User: Here is the target, a DUF2442 domain-containing protein from Actinomycetota: MRSTPLLVSATPTEGYGVHVVFEDGTAGDVDLSYLPDRGGVFAPLQDEEYFGRLRADAEAGTIVWPNDADIAPETLYAHARGRQAATA

The starting design is an 82-residue minibinder: MSEEEKKEILEFLNMLLAHEGKITNEMLSKFFKGMIKMRRNIDQFSKEDRQIAINAYDKLVNKYGLKLSDGTDSFIEFLKNQ

In silico complex, binder last:
Amino acid sequence: MRSTPLLVSATPTEGYGVHVVFEDGTAGDVDLSYLPDRGGVFAPLQDEEYFGRLRADAEAGTIVWPNDADIAPETLYAHARGRQAATA
Amino acid sequence: MSEEEKKEILEFLNMLLAHEGKITNEMLSKFFKGMIKMRRNIDQFSKEDRQIAINAYDKLVNKYGLKLSDGTDSFIEFLKNQ
Repeated sequence: MRSTPLLVSATPTEGYGVHVVFEDGTAGDVDLSYLPDRGGVFAPLQDEEYFGRLRADAEAGTIVWPNDADIAPETLYAHARGRQAATA
Repeated sequence: MSEEEKKEILEFLNMLLAHEGKITNEMLSKFFKGMIKMRRNIDQFSKEDRQIAINAYDKLVNKYGLKLSDGTDSFIEFLKNQ
């Protein structure tokens, strides 16, 4: 836990939305619809059922998919902070 | 982490560096798992160990033209700026 609080939970909402909670209490609904367009290892996310198989991985401290592709923890946290500020 | 887990990660990374032929989805998954574990336990890996990961990443991206995960890209950038 050097620069980014650890991810506690990640729950798919609708479409490519995910509700995330971090150990510092930061929480928000983030839109991850940009990931399928990056291609490569994220291309499977075009299937929403596959997208929903995400997990909050304690070792990674972020969201991970079944092919073990992940989001940078600091990027996910920044999205959560941006969404939290926007709704506040 | 155990010394066996560390050894397995480094052996796999060295195998990737020596590998010729297609990079399978299974190999990519194992690479991502290794990077997650290395990031979590970074203090247990020497500068030389970290360089092995950087070299394997560069091979995957530059030689094979692969687009890797956001998390892996970010971690390798962190290693390169240490």

Where do they meet?

Expert: The site is mostly loops and helices, with acidic target residues E59, D68, D70 and E74, basic R38, and nonpolar V41, F42 and A69. The binder covers it with helix 2, a loop and helix 4. Every structure and binding effect here is computed, not measured.

User: What do the binder replacements S74→K and F75→L do?

Expert: This candidate ranks far worse than the start. In helix 4, S74 hydrogen-bonds to target E74, while F75 has no lasting target contact. With both changed, the binder cannot be placed reliably, and neither can be blamed alone.

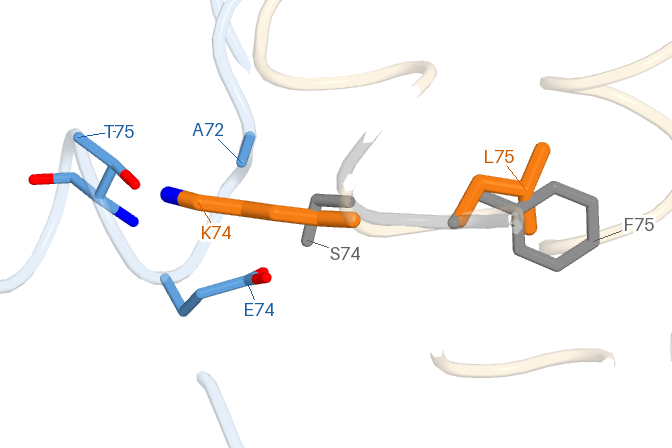
S74→K and F75→L near target A72, E74 and T75, with old side chains gray, new ones orange and target residues blue. These views use one predicted model apiece and draw its polar contacts as dashes; some don't hold up in repeat predictions, and the text doesn't count them.

User: And S29→K?

Expert: The calculation strongly disfavors it. S29, in helix 2, hydrogen-bonds to target D68. Lysine offers a complementary charge yet leaves the docking uncertain, so a short side chain may matter more here.

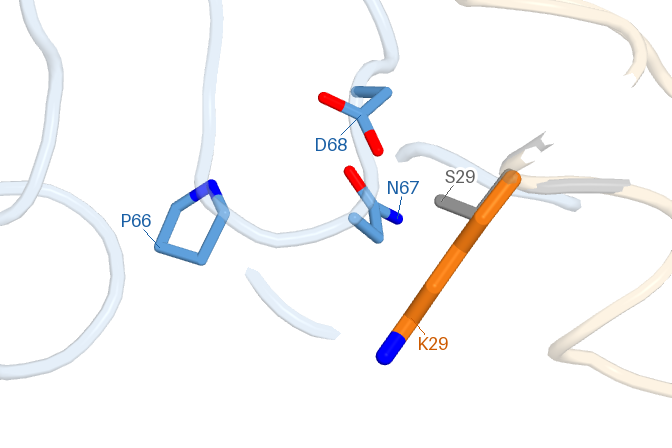
S29→K beside target P66, N67 and D68.

User: How does F32→I fare?

Expert: It underperforms badly in silico. F32 lies against target V41, D68 and A69, and isoleucine yields no dependable complex. Branching next to the backbone may fit this helix position poorly.

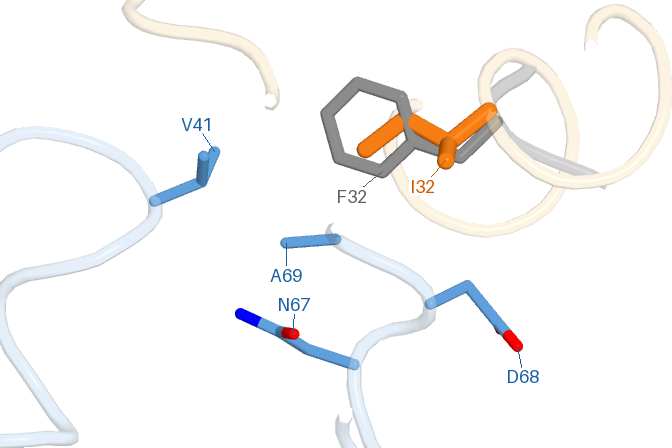
F32→I with target V41, D68 and A69.

User: What about R39→K with S69→Y?

Expert: The pair is predicted to be very harmful. R39 in helix 2 rests on target P73, while loop residue S69 touches target A69 and hydrogen-bonds to target D70. The candidate has no clear placement. Tyrosine could crowd the loop, but its effect is not isolated.

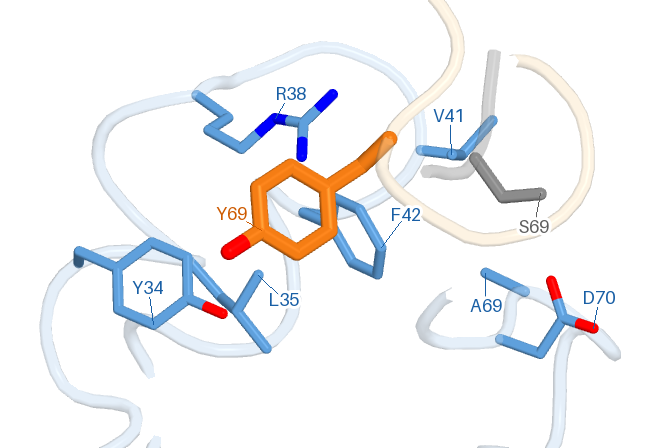
S69→Y near target F42, A69 and D70.

User: And K37→Q with R39→Q?

Expert: Together they are predicted to be harmless, with no real gain, so the start remains the incumbent, the best design so far. K37's salt bridge to target E59 and R39's contact with target P73 disappear, and neither glutamine engages steadily. The binder also docks differently, so those contacts may still matter in the original arrangement.

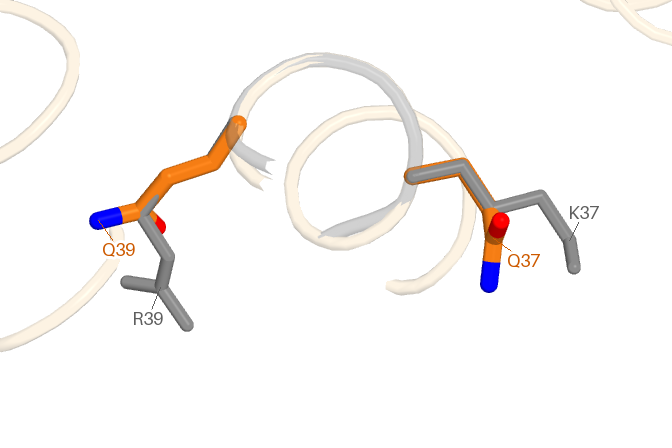
K37→Q and R39→Q, with the old binder overlaid on the candidate's pose.

User: What happens with L68→Y?

Expert: By the model, it is much less likely to bind. Loop residue L68 only grazes target V41, yet tyrosine leaves the complex unresolved. So light a contact does not explain the loss.

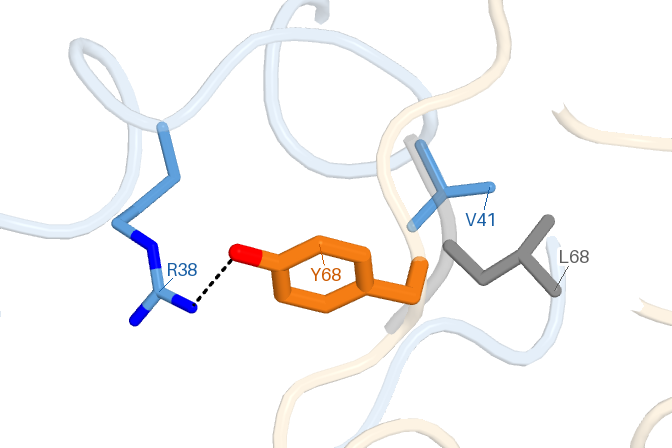
L68→Y beside target R38 and V41.

User: How about L28→V with I42→L?

Expert: This candidate outperforms the start in silico and becomes the incumbent, carrying both replacements forward. Both lie in helix 2. Position 28 brushes target V41 before and after, and position 42 makes no steady target contact either way, so these contacts do not account for the gain.

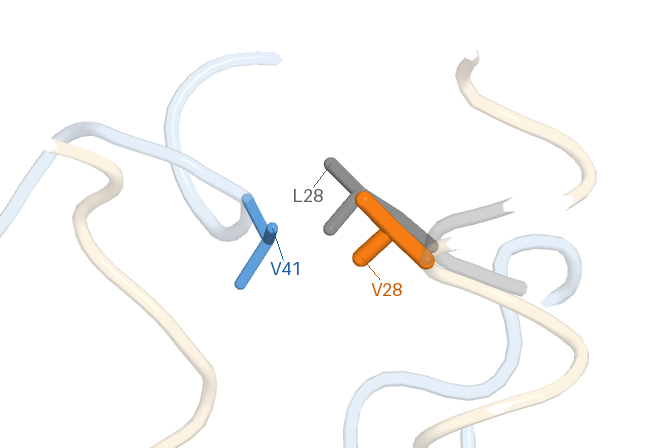
L28→V next to target V41.

User: What does R39→Q do alone?

Expert: It ranks far worse than the incumbent. There, R39 hydrogen-bonds to the backbone of target A60, forms a salt bridge with target D70 and leans on target P73. Glutamine keeps none of this, and the binder shifts. Those added polar contacts may explain why losing arginine costs more here than in the earlier pair.

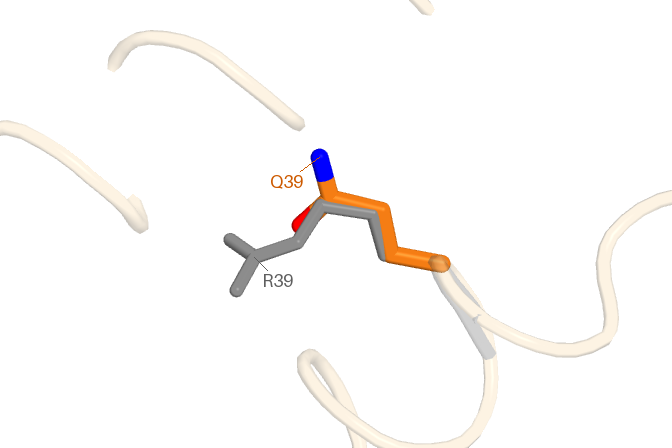
R39→Q, with the old binder overlaid on the candidate's pose.

User: And L68→V?

Expert: It is heavily disfavored by the calculation. Leucine's faint contact with target V41 gives way to uncertain docking. Since both larger and smaller residues fare badly, leucine may help shape the binder's loop.

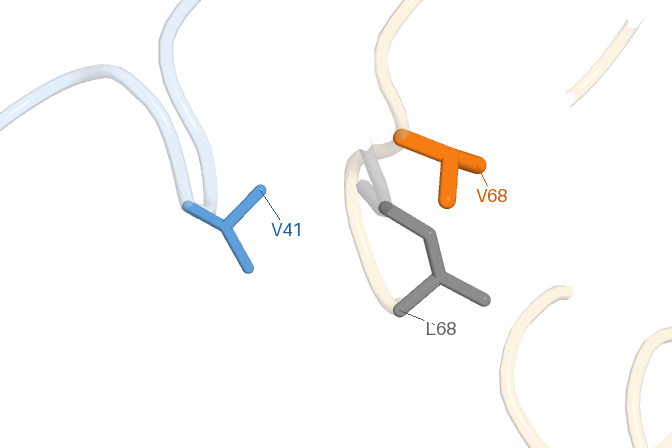
L68→V beside target V41.

User: What about K67→F with D70→E?

Expert: The pair underperforms severely in silico. Loop residue K67 touches target G40 and shares a backbone hydrogen bond with target V41. Binder D70, in helix 4, forms a salt bridge with target R38, contacts target F42 and I71, and hydrogen-bonds to the backbone of target A72. No trustworthy complex emerges with both replaced.

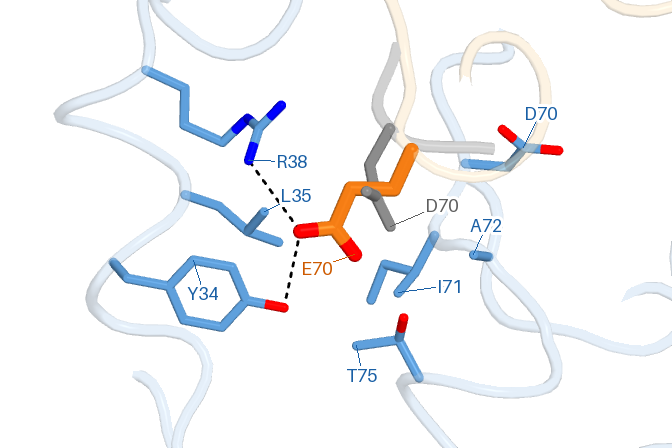
Binder D70→E among target R38, I71 and A72.

User: How does I36→H do?

Expert: It is predicted to be very harmful. I36, in helix 2, sits against target E59 and A60. Histidine keeps A60 and gains a hydrogen bond to target D70, but leaves E59. Binder R39 also loses its bond to target A60, and binder D70 its packing against target R38. The new bond apparently cannot repay that disturbance.

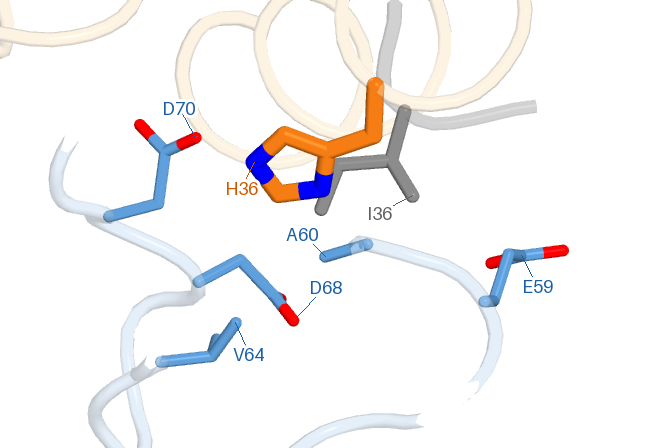
I36→H with target E59, A60 and D70.

User: And F32→D with I36→L?

Expert: Binding becomes far less likely, by the model. The incumbent's F32 and I36 cover target V41, D68, A69, E59 and A60, whereas the candidate finds no convincing position. Aspartate near target D68 could be repelled, though leucine may contribute too.

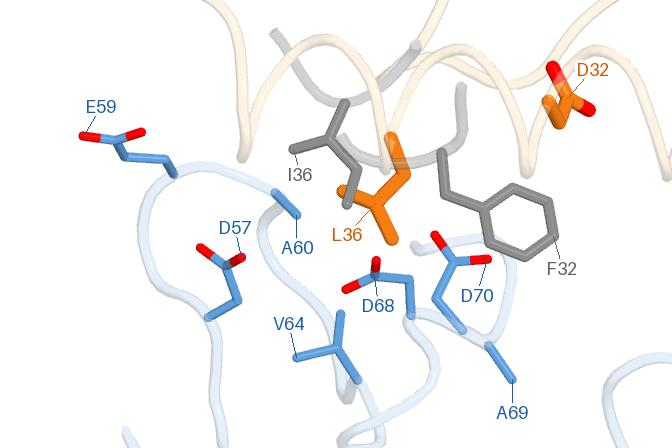
F32→D and I36→L near target E59, A60, D68 and A69.

User: What does R40→W do?

Expert: It ranks much worse. R40, in helix 2, lies along target E59, and with tryptophan the placement becomes unreliable. A flexible, positive side chain plausibly suits this acidic edge better than a bulky ring.

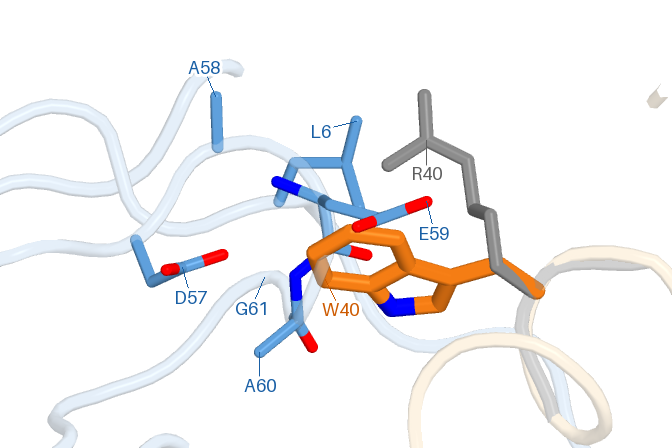
R40→W beside target L6, A58 and E59.

User: What about binder D70→E alone?

Expert: It ranks about the same, and the incumbent stays. Glutamate retains the salt bridge to target R38 and contact with target F42, trading target I71 and A72 for a hydrogen bond to target Y34. The earlier pair's loss therefore seems to come from K67→F or the combination.

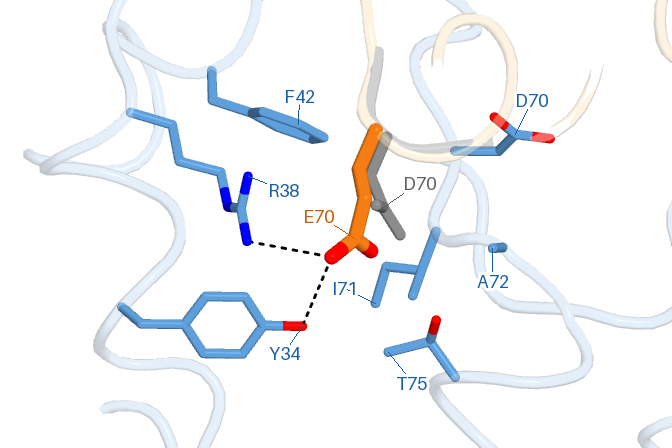
Binder D70→E with target Y34, R38 and F42.

User: And K33→R?

Expert: The calculation favors it, and it joins the incumbent. K33, in helix 2, forms a salt bridge with target D68. Arginine keeps that and adds bridges to target D57 and E59. Its broad charged group seems to span the acidic cluster well enough to offset the nearby positive charge of target R55.

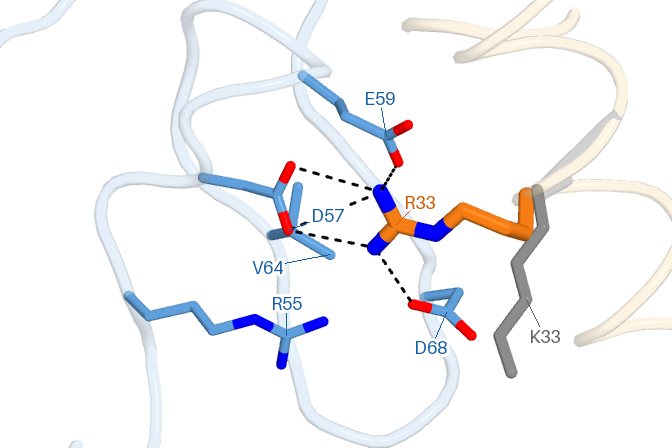
K33→R among target R55, D57, E59 and D68.

User: How about I36→L with L68→T?

Expert: This candidate underperforms by a wide margin in silico. In the incumbent, I36 meets target E59, A60 and D70, and L68 skims target V41. Afterward the docking is uncertain. Either replacement could be responsible, though position 68 already looks sensitive.

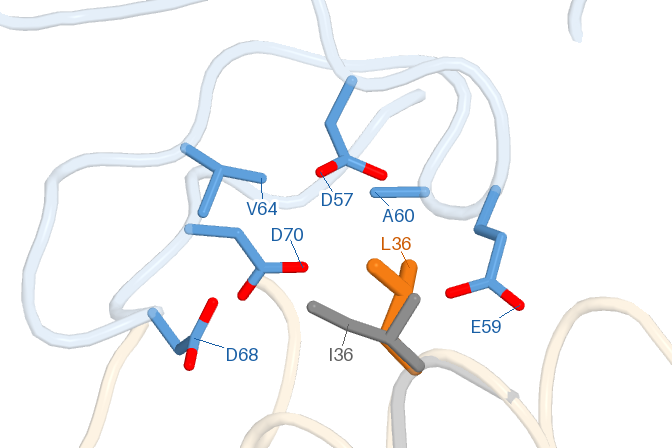
I36→L near target E59, A60 and D70.

User: What happens with F32→M?

Expert: It is predicted to be very helpful, making this candidate the incumbent. Methionine contacts target V41, D68 and A69 just as phenylalanine does, and binder S69 gains packing against target D70. A flexible, unbranched side chain may settle here more closely than a rigid ring or branched isoleucine.

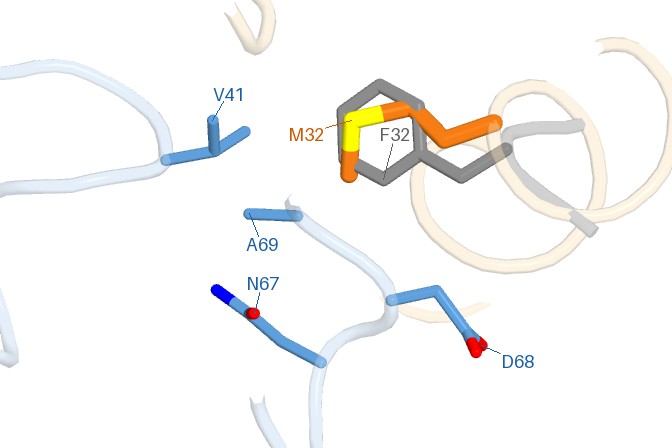
F32→M with target V41, D68 and A69.

User: And I36→V with L68→I?

Expert: The pair ranks far worse. Valine keeps target E59 and A60 but no longer reaches target D70, while isoleucine presses more fully on target V41. Binder R40 gains contacts with target E59, but R33 loses its salt bridge to target D68. Target D70 loses its bridge to binder R39 and its backbone bond to binder G71, and now sits near the like-charged binder D70. That frayed polar network may explain the loss, with neither replacement isolated.

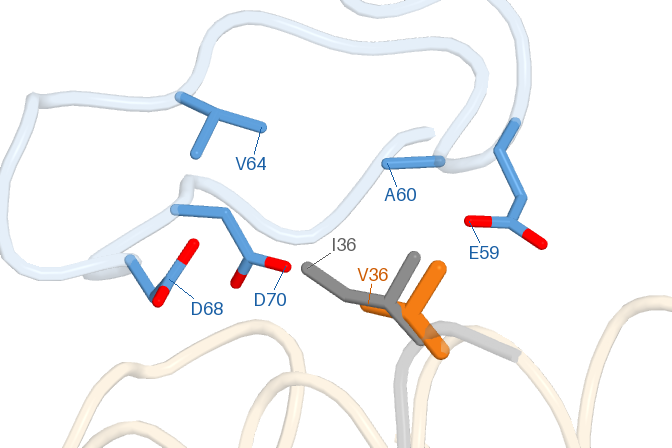
I36→V beside target E59, A60 and D70.

User: Which design is best overall?

Expert: The one carrying L28→V, F32→M, K33→R and I42→L, which ranks far better than the start and has a confidently predicted interface: MSEEEKKEILEFLNMLLAHEGKITNEMVSKFMRGMIKMRRNLDQFSKEDRQIAINAYDKLVNKYGLKLSDGTDSFIEFLKNQ

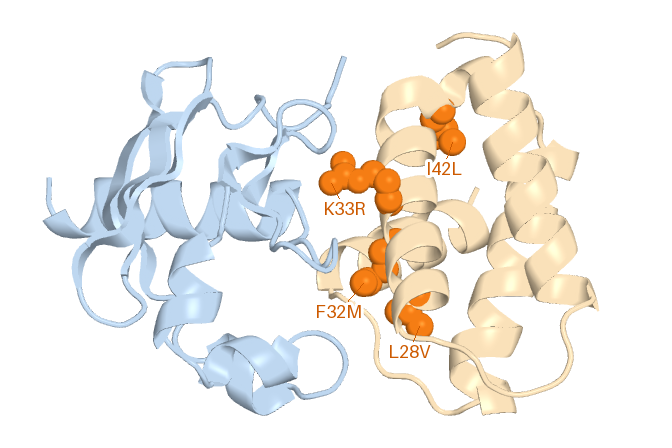
The final complex, target pale blue and binder pale orange, with side chains that differ from the start as orange spheres.

User: What does this target want from a binder?

Expert: Along helix 2, the predictions favor small, polar S29 beside target D68, flexible, nonpolar M32 against target V41 and A69, and I36 over target A60. Arginines supply the complementary charge, R33 for target D57, E59 and D68, and R39 for target D70.

In the loop and helix 4, the favored design has backbone hydrogen bonds from K67 to target V41 and from G71 to target D70. S69 and S74 bond to target D70 and E74, while acidic binder residues 70 and 73 face target R38, with either aspartate or glutamate serving at 70.

The predictions argue against lysine at 29, isoleucine at 32, histidine at 36, glutamine alone at 39 and tryptophan at 40. They also favor keeping L68, however little of the target it touches.